# A nanobody against an SH3 domain-containing protein

A phenylalanine on a loop is the most distinctive residue of this site, offering a flat, nonpolar ring among small and polar neighbors. The target is an SH3 domain-containing protein from Pseudonocardiaceae, and the binder is a nanobody. None of these nanobodies has been made or assayed, so all structures and outcomes are computed predictions.

Target sequence: MESSRIFAALGTVAAVLTWVNPPVAVAEPAGKEVPAAAACRQHAHSAKDPFNNGYPSKGSVPVRSAGPYADCRIDGYIDDSTRLHYHCYTTNDHGNTWTWVRVVGENIAGWVWDNNLKGNGSAVRC

Starting nanobody: DVQLVESGGGLVQPGGSLRLSCAASESSFLSYTVAWYRQGPGEQRELVAVIYFLGSTLYADSVKGRFTISRDNAKNMVYLLMSNLRPEDTAVYYCNRGKGQPWGQGTQVTVSS

Computed backbone of the complex, before any changes:
């Protein structure tokens, strides 16, 4: 039943193939001890890095648009065949680096933990 | 776990050239992005050059046209060829898999007039 998929398409356009069921999400870093006020929160980002041949390094990788934290809601999943533009990276309050990615050719973007990205994400700081 | 070891630093005159080397402790190096950073006296570390796992490169504006990053897949090495060196290029140079962590010991480059 498992199949390699990208984000589900919305709407009734029956012709769009979507995720049937996301595979088991890959691990993301457990938060290090932080102040209670340091839950999910957004970081600034911009398209500083021109590298647009990135890919997830795993078969099912969470994408989180609300902030570079495992506490942020998952907006969707991408797989290791999904071509990405790496925009820039940030370091969250736990000391982990996350890259803002955009799926090439689609309006899907968000933070991905760098260990789930080929090349360990963007080398350019946001 | 993978350590990258910098080498090839030294003393060079302005206008000279120097090639830095970045070697992985393990042989599965080929799929990694590698970046060079530098830190001058009293300065923060700054990105110098990147070679992504597919070979695309990125350079800091201060070194474009003078520095070249390259990869030798057969030797599992990444090089930074520095040409037309200037005193402001004096720094400890570090290589790693991007974002500057983990930091190695670095290799000192001194450009002295």
């Amino acid at each position: 039943m498992e199949s390699s998929r990208i984000f589900a398409a919305l709407g009734t356009v029956a012709a769009v193939l979507t995720w049937v069921n996301p595979p088991v999400a890959v691990a993301e870093p457990a938060g290090k001890e932080v102040p209670a006020a340091a839950a999910c929160r957004q970081h600034a980002h911009s398209a500083k890095d021109p590298f647009n041949n990135g890919y997830p390094s795993k078969g099912s990788v969470p994408v989180r648009s609300a902030g570079p934290y495992a506490d942020c809601r998952i907006d969707g999943y991408i797989d290791d065949s999904t071509r990405l533009h790496y925009h820039c990276y940030t370091t969250n309050d736990h000391g982990n680096t996350w890259t803002w990615v955009r799926v090439v050719g689609e309006n899907i973007a968000g933070w991905v933990w760098d260990n789930n990205l080929k090349g360990n994400g963007s080398a350019v700081r946001c | 776990d993978v350590q990258l070891v910098e080498s090839g630093g030294g003393l060079v005159q302005p206008g000279g050239s120097l090639r830095l080397s970045c070697a992985a402790s393990e042989s599965s190096f080929l799929s990694y992005t590698v970046a060079w950073y530098r830190q001058g006296p009293g300065e923060q570390r700054e990105l110098v050059a990147v070679i992504y796992f597919l070979g695309s490169t990125l350079y800091a504006d201060s070194v474009k046209g003078r520095f070249t990053i390259s990869r030798d897949n057969a030797k599992n090495m990444v090089y930074l060829l520095m040409s037309n060196l200037r005193p402001e290029d004096t720094a400890v140079y570090y290589c790693n898999r991007g974002k500057g962590q983990p930091w190695g010991q670095g290799t000192q480059v001194t450009v002295s007039s």

Numbering runs sequentially along each chain, without an antibody scheme. The phenylalanine is the target's Phe51, in a loop with Asp49, Pro50 and Asn53. A second target loop runs from Lys118 to Val124, with Tyr89, Thr97 and Asp114 nearby.

At the start, the binder's CDR2 covers the Phe51 loop and reaches the second loop, where Thr33 of CDR1 also sits. Lys99 of CDR3 forms a salt bridge with the target's Asp114. Each round makes replacements in the template, the best design so far, and is compared with it.

## CDR1 and CDR2 across the two target loops

Round 1 makes T33H/F53Y, giving a better predicted binder that becomes the template. Thr33 touched only the target's Gly119, hydrogen-bonding to its backbone. His33 lies against Phe51, Gly119 and Ala123 and bonds to the Gly121 backbone instead. Tyr53 keeps the old ring's contacts with the target's Phe51, Lys118 and Gly119, and adds a hydrogen bond to the backbone of target Asn53. Binder Tyr52 loses its bond to Ala123. Rings with polar groups seem to suit this exposed backbone, though neither replacement can be credited alone.

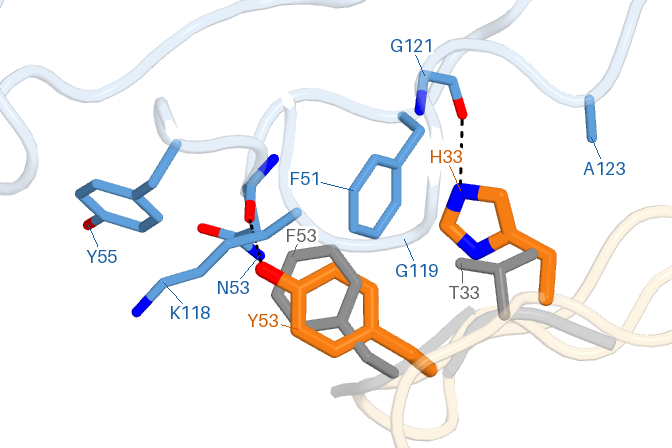
T33H/F53Y near the target's Phe51, Asn53 and Gly119, with old side chains gray, new ones orange and target residues blue. Each close-up shows one of several predicted models, with close polar atoms joined by dashes; the text follows the consensus of the predictions, so the two can differ.

With L30S/L54N in round 2, the design is more likely to bind, by the model, and both replacements are kept. Position 30 makes no lasting contact before or after, while position 54 shifts from the target's Asn53 to Phe51. Either the new contact or the removal of exposed leucines might help.

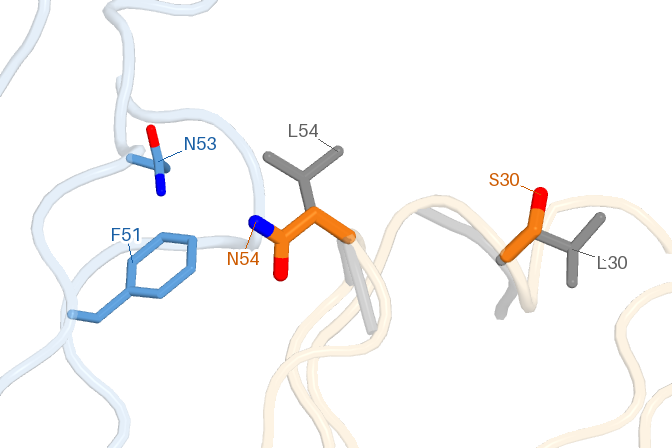
L30S/L54N with the target's Phe51 and Asn53.

Round 3, H33I/Y52N, yields a much poorer predicted binder. It removes two rings from the target's Phe51, along with Tyr52's hydrogen bond to Asp49. No reliable pose emerges, so the new contacts are unknown.

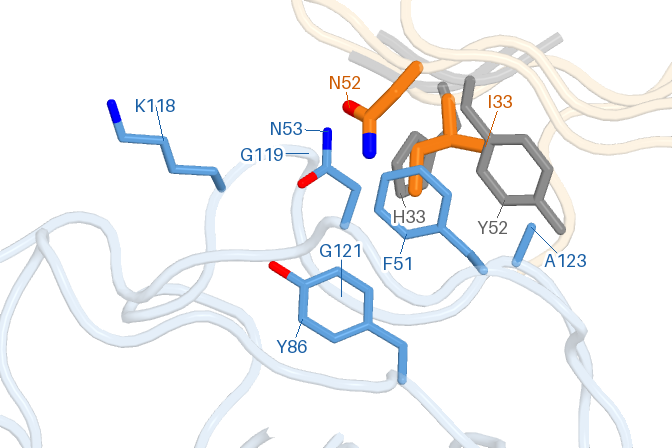
H33I/Y52N near the target's Phe51, Gly119 and Ala123.

S31L in round 4 leaves predicted binding about the same, and the template keeps Ser31. The serine only grazes the target's Gly119, whereas Leu31 forms a backbone-to-backbone hydrogen bond with it. Such a bond needs no particular side chain, which may explain the indifference.

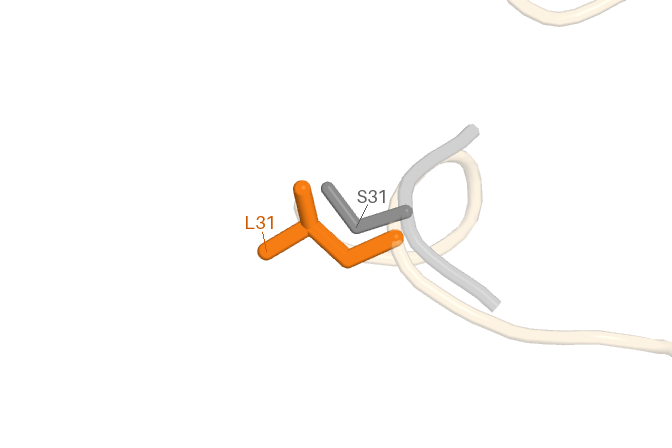
S31L, with no target residue close enough to be drawn.

Round 5 tries Y32N/Y53G, and the model finds binding far less likely. Tyr32 rested on the target's Asn120, which Asn32 scarcely reaches. Gly53 loses all of the tyrosine's steady contacts, and binder His33 lets go of Phe51, Gly119 and Gly121. The ring at 53 may support its neighbor as well as covering the target.

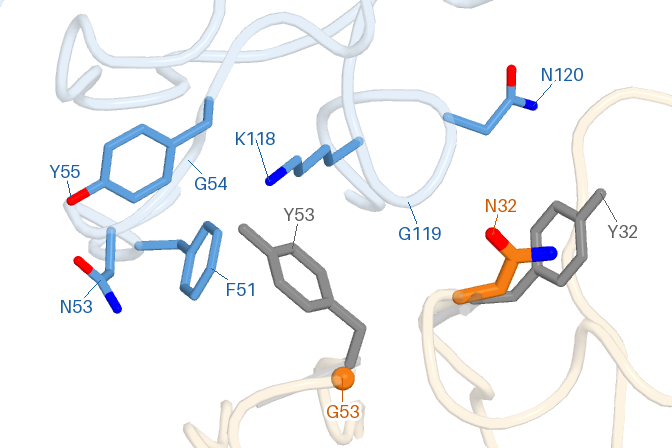
Y32N/Y53G with the target's Phe51, Asn53, Gly119 and Asn120.

H33D alone, in round 6, makes a much poorer predicted binder. Of the histidine's target partners, Asp33 retains only Gly119. A short, charged side chain is probably ill suited to a space lined by a nonpolar ring and backbone carbonyls.

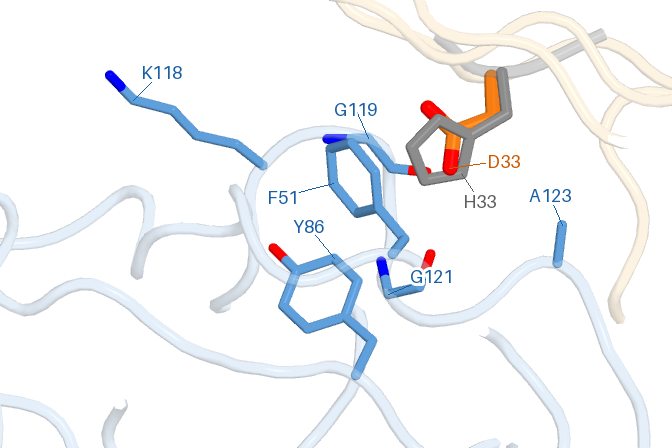
H33D among the target's Phe51, Gly119, Gly121 and Ala123.

Round 7 brings H33Y, which is about as likely to bind as the template, by the model, so His33 stays. Tyr33 touches only the target's Ala123, but binder Tyr52 regains its bond to that residue's backbone and binder Ser56 settles against Phe51. These gains may offset the lost histidine contacts.

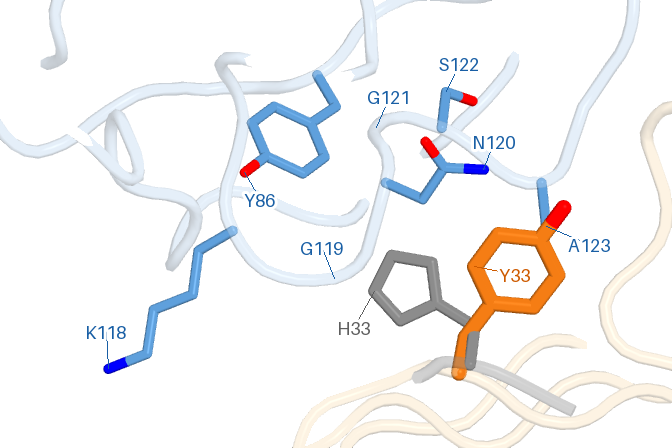
H33Y beside the target's Gly119, Gly121 and Ala123.

Y53K/L58W, in round 8, is far less likely to bind, by the model. Tyr53 spanned both target loops and Leu58 lay on Pro50, but the variant has no dependable pose. Lysine might be repelled by the target's Lys118, or tryptophan might be too bulky; the pair cannot tell us which.

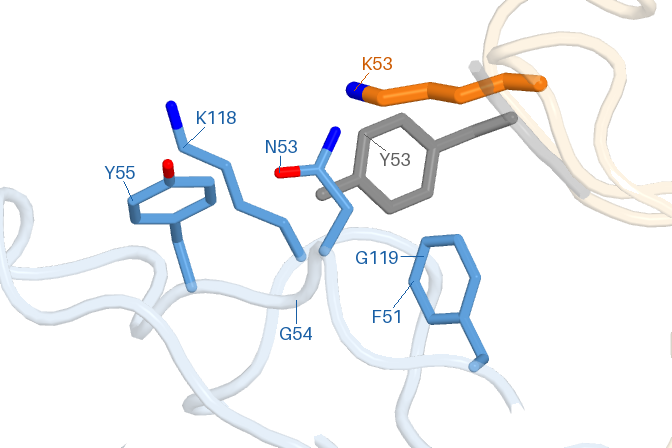
Y53K near the target's Phe51, Asn53 and Lys118.

In round 9, Y52S produces a much poorer predicted binder. Ser52 still touches the target's Phe51 but loses Asp49, and binder Val50 comes away from Ala123. Serine has a hydroxyl too, but apparently lacks the reach to use it here.

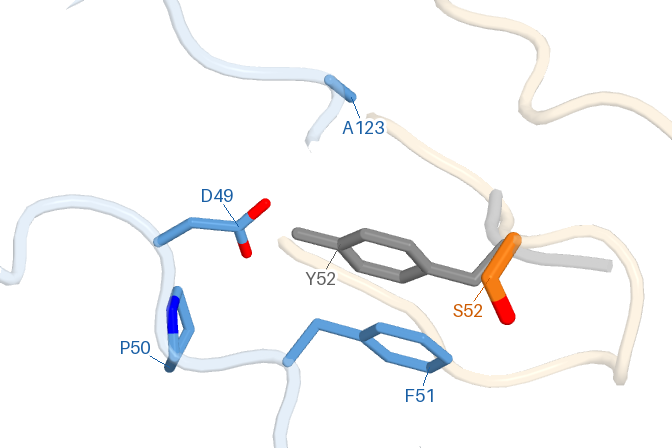
Y52S with the target's Asp49, Phe51 and Ala123.

Predicted binding hardly changes with Y32D in round 10, and the template stands. Asp32 gives up the tyrosine's contact with the target's Asn120 and merely brushes Gly119. That contact looks dispensable, which suggests that Y53G did most of the damage in round 5.

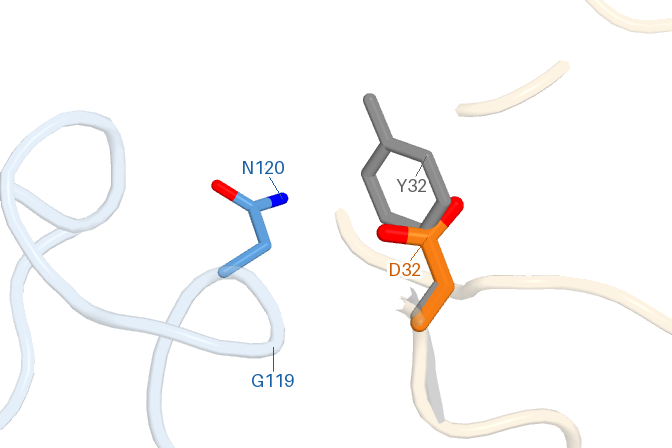
Y32D beside the target's Gly119 and Asn120.

Round 11 combines H33N/Y52N, and the result is much less likely to bind, by the model. As in round 3, both rings leave the target's Phe51 and no trustworthy pose is found. Asparagine can form hydrogen bonds, but presumably offers too little surface to stand in for them.

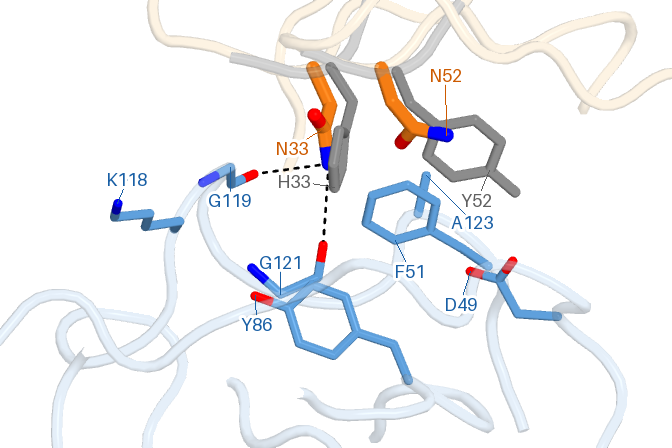
H33N/Y52N near the target's Asp49, Phe51 and Gly121.

## CDR3 beside the target's Asn120 and Ala123

G98V in round 12 gives a better predicted binder and joins the template. Gly98 had no steady contact. Val98 rests on the target's Ala123, and its backbone hydrogen-bonds to Asn120, although binder His33 loses its bond to Gly121. Valine plausibly supplies a small nonpolar partner for the alanine while stiffening CDR3.

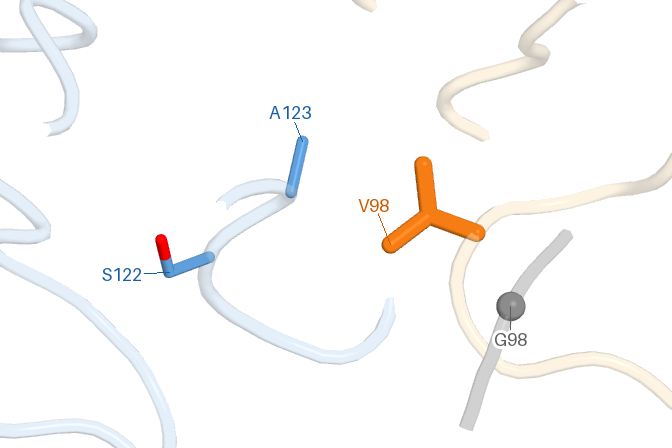
G98V next to the target's Ser122 and Ala123.

## CDR2 around the target's Asp49 and Phe51

Round 13 tests Y52F, and binding becomes less likely, by the model. Phe52 still lies against the target's Asp49 and Phe51, but cannot hydrogen-bond to the aspartate. Only the hydroxyl has been removed, so this is good evidence that the bond matters.

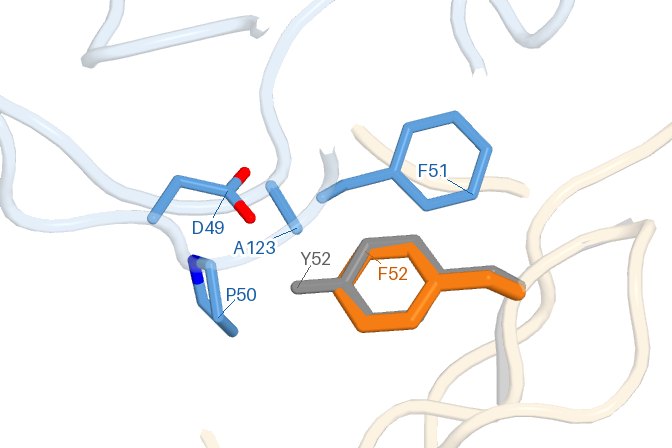
Y52F with the target's Asp49, Pro50 and Phe51.

Y52H/S56T, in round 14, is a poorer predicted binder than the template. His52 keeps the hydrogen bond to the target's Asp49 and the contact with Phe51, but no longer packs against Asp49. Thr56, like the serine, only skims Phe51, and binder His33 recovers its Gly121 bond. The smaller ring may fit less fully, though the threonine could contribute.

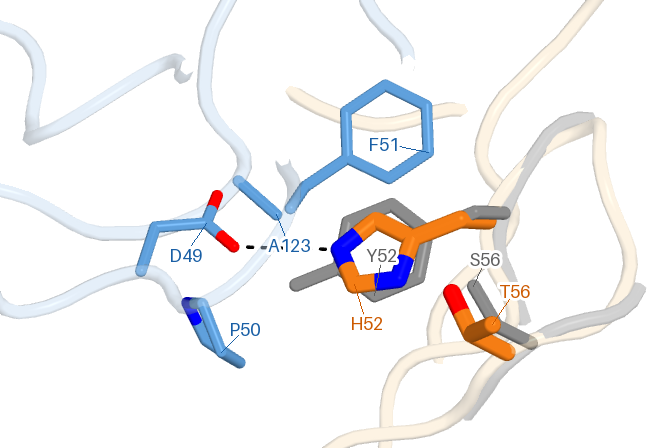
Y52H/S56T near the target's Asp49, Pro50 and Phe51.

With Y53S in round 15, the model again rates binding less likely. Ser53 holds none of the tyrosine's contacts. Binder Tyr52 also stops packing against the target's Asp49, and binder Asn54 leaves Phe51. Extra contacts between binder Lys99 and target Asn120 evidently do not compensate.

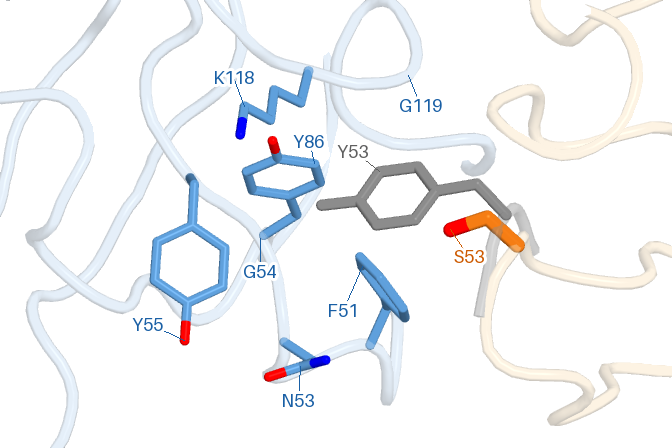
Y53S with the target's Phe51, Asn53, Lys118 and Gly119.

## CDR3 at the target's Asp114

Round 16 introduces V98F/K99P, a much poorer predicted binder. Phe98 stays on the target's Ala123 but loses the bond to Asn120. Pro99 touches Tyr89, Thr97, Asp114 and Asn120, yet lacks the lysine's salt bridge to Asp114 and its bonds to the Asn120 and Ser122 backbone. Nonpolar contact seems a weak substitute for this network, although the two replacements are not separated.

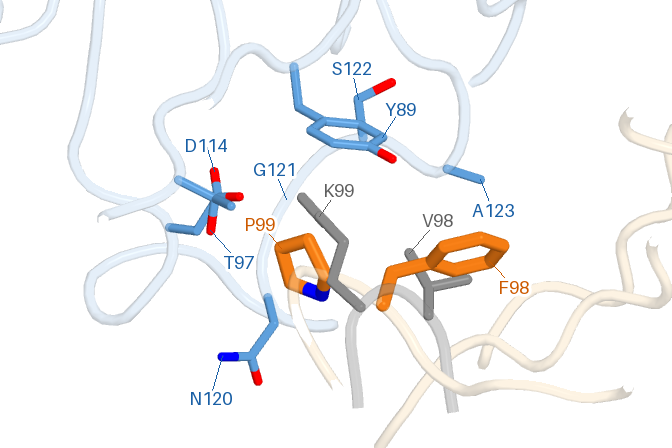
V98F/K99P among the target's Tyr89, Thr97, Asp114 and Ala123.

## CDR1 and CDR2 at the target's Gly119

S31T/Y53L in round 17 is less likely to bind, by the model. Thr31 grazes the target's Gly119 as serine did. Leu53 only just reaches that glycine, losing Phe51, Lys118 and the bond to target Asn53. Since position 31 tolerated leucine, the missing ring at 53 is the likelier cause.

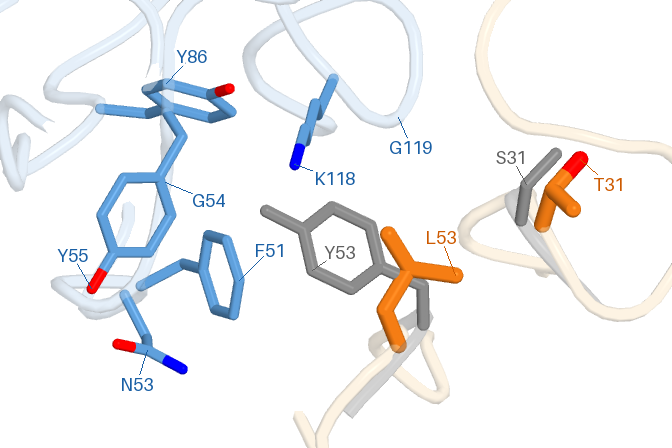
S31T/Y53L near the target's Phe51, Lys118 and Gly119.

Round 18 makes Y52D/Y53N, and the predicted binder is far poorer. The nanobody adopts a different pose, in which its Asp52 bonds to the target's Gly119 backbone and its Asn53 has no steady partner. Losing both tyrosines probably releases the Phe51 loop, and the target's Asp49 may repel the new aspartate.

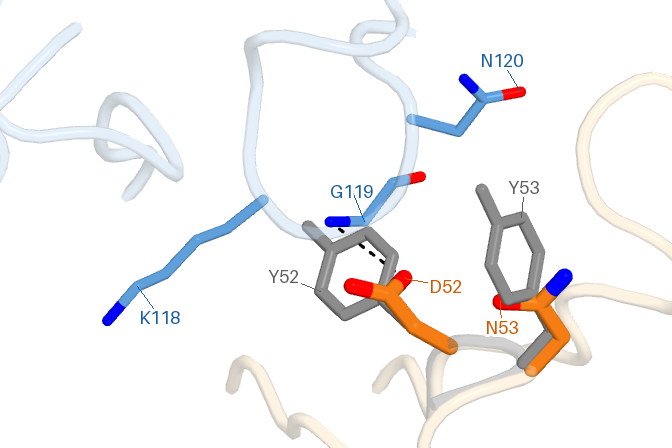
Y52D/Y53N with the target's Lys118, Gly119 and Asn120, the old binder overlaid on the new pose.

## The interface as a whole

The best design is the template from round 12, carrying L30S/T33H/F53Y/L54N/G98V. It is a far better predicted binder than the starting nanobody, and its interface is modelled with confidence.

Final nanobody: DVQLVESGGGLVQPGGSLRLSCAASESSFSSYHVAWYRQGPGEQRELVAVIYYNGSTLYADSVKGRFTISRDNAKNMVYLLMSNLRPEDTAVYYCNRVKGQPWGQGTQVTVSS

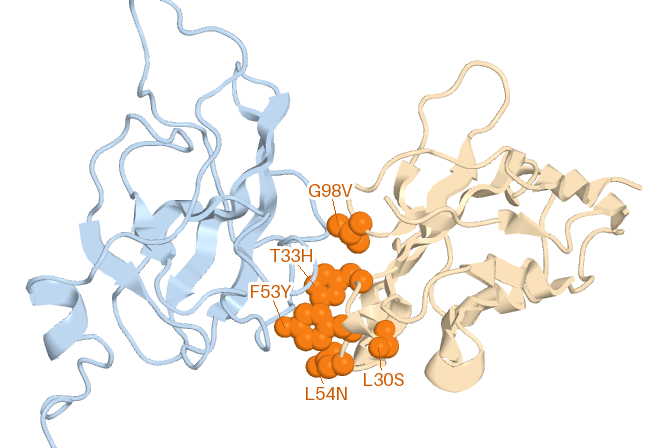
The whole final complex, target pale blue and binder pale orange, with side chains that differ from the start as orange spheres.

The predictions favor aromatic rings around the target's Phe51. Binder position 52 does best with tyrosine, which both packs and hydrogen-bonds to Asp49. Position 53 favors a ring spanning the two loops, with tyrosine also reaching the backbone of target Asn53. Position 33 accepts histidine or tyrosine.

In CDR3, the predictions favor valine at 98 against the target's Ala123, and retaining Lys99 for Asp114 and the nearby backbone, though that lysine was never replaced alone. Binder Val50, Asn54 and Leu58 add contacts of untested individual value, while positions 31 and 32 appear tolerant. The changes to avoid, by the model, are aspartate at 33, small or nonaromatic side chains at 52 and 53, loss of the Tyr52 hydroxyl, and the pairing of Phe98 with Pro99.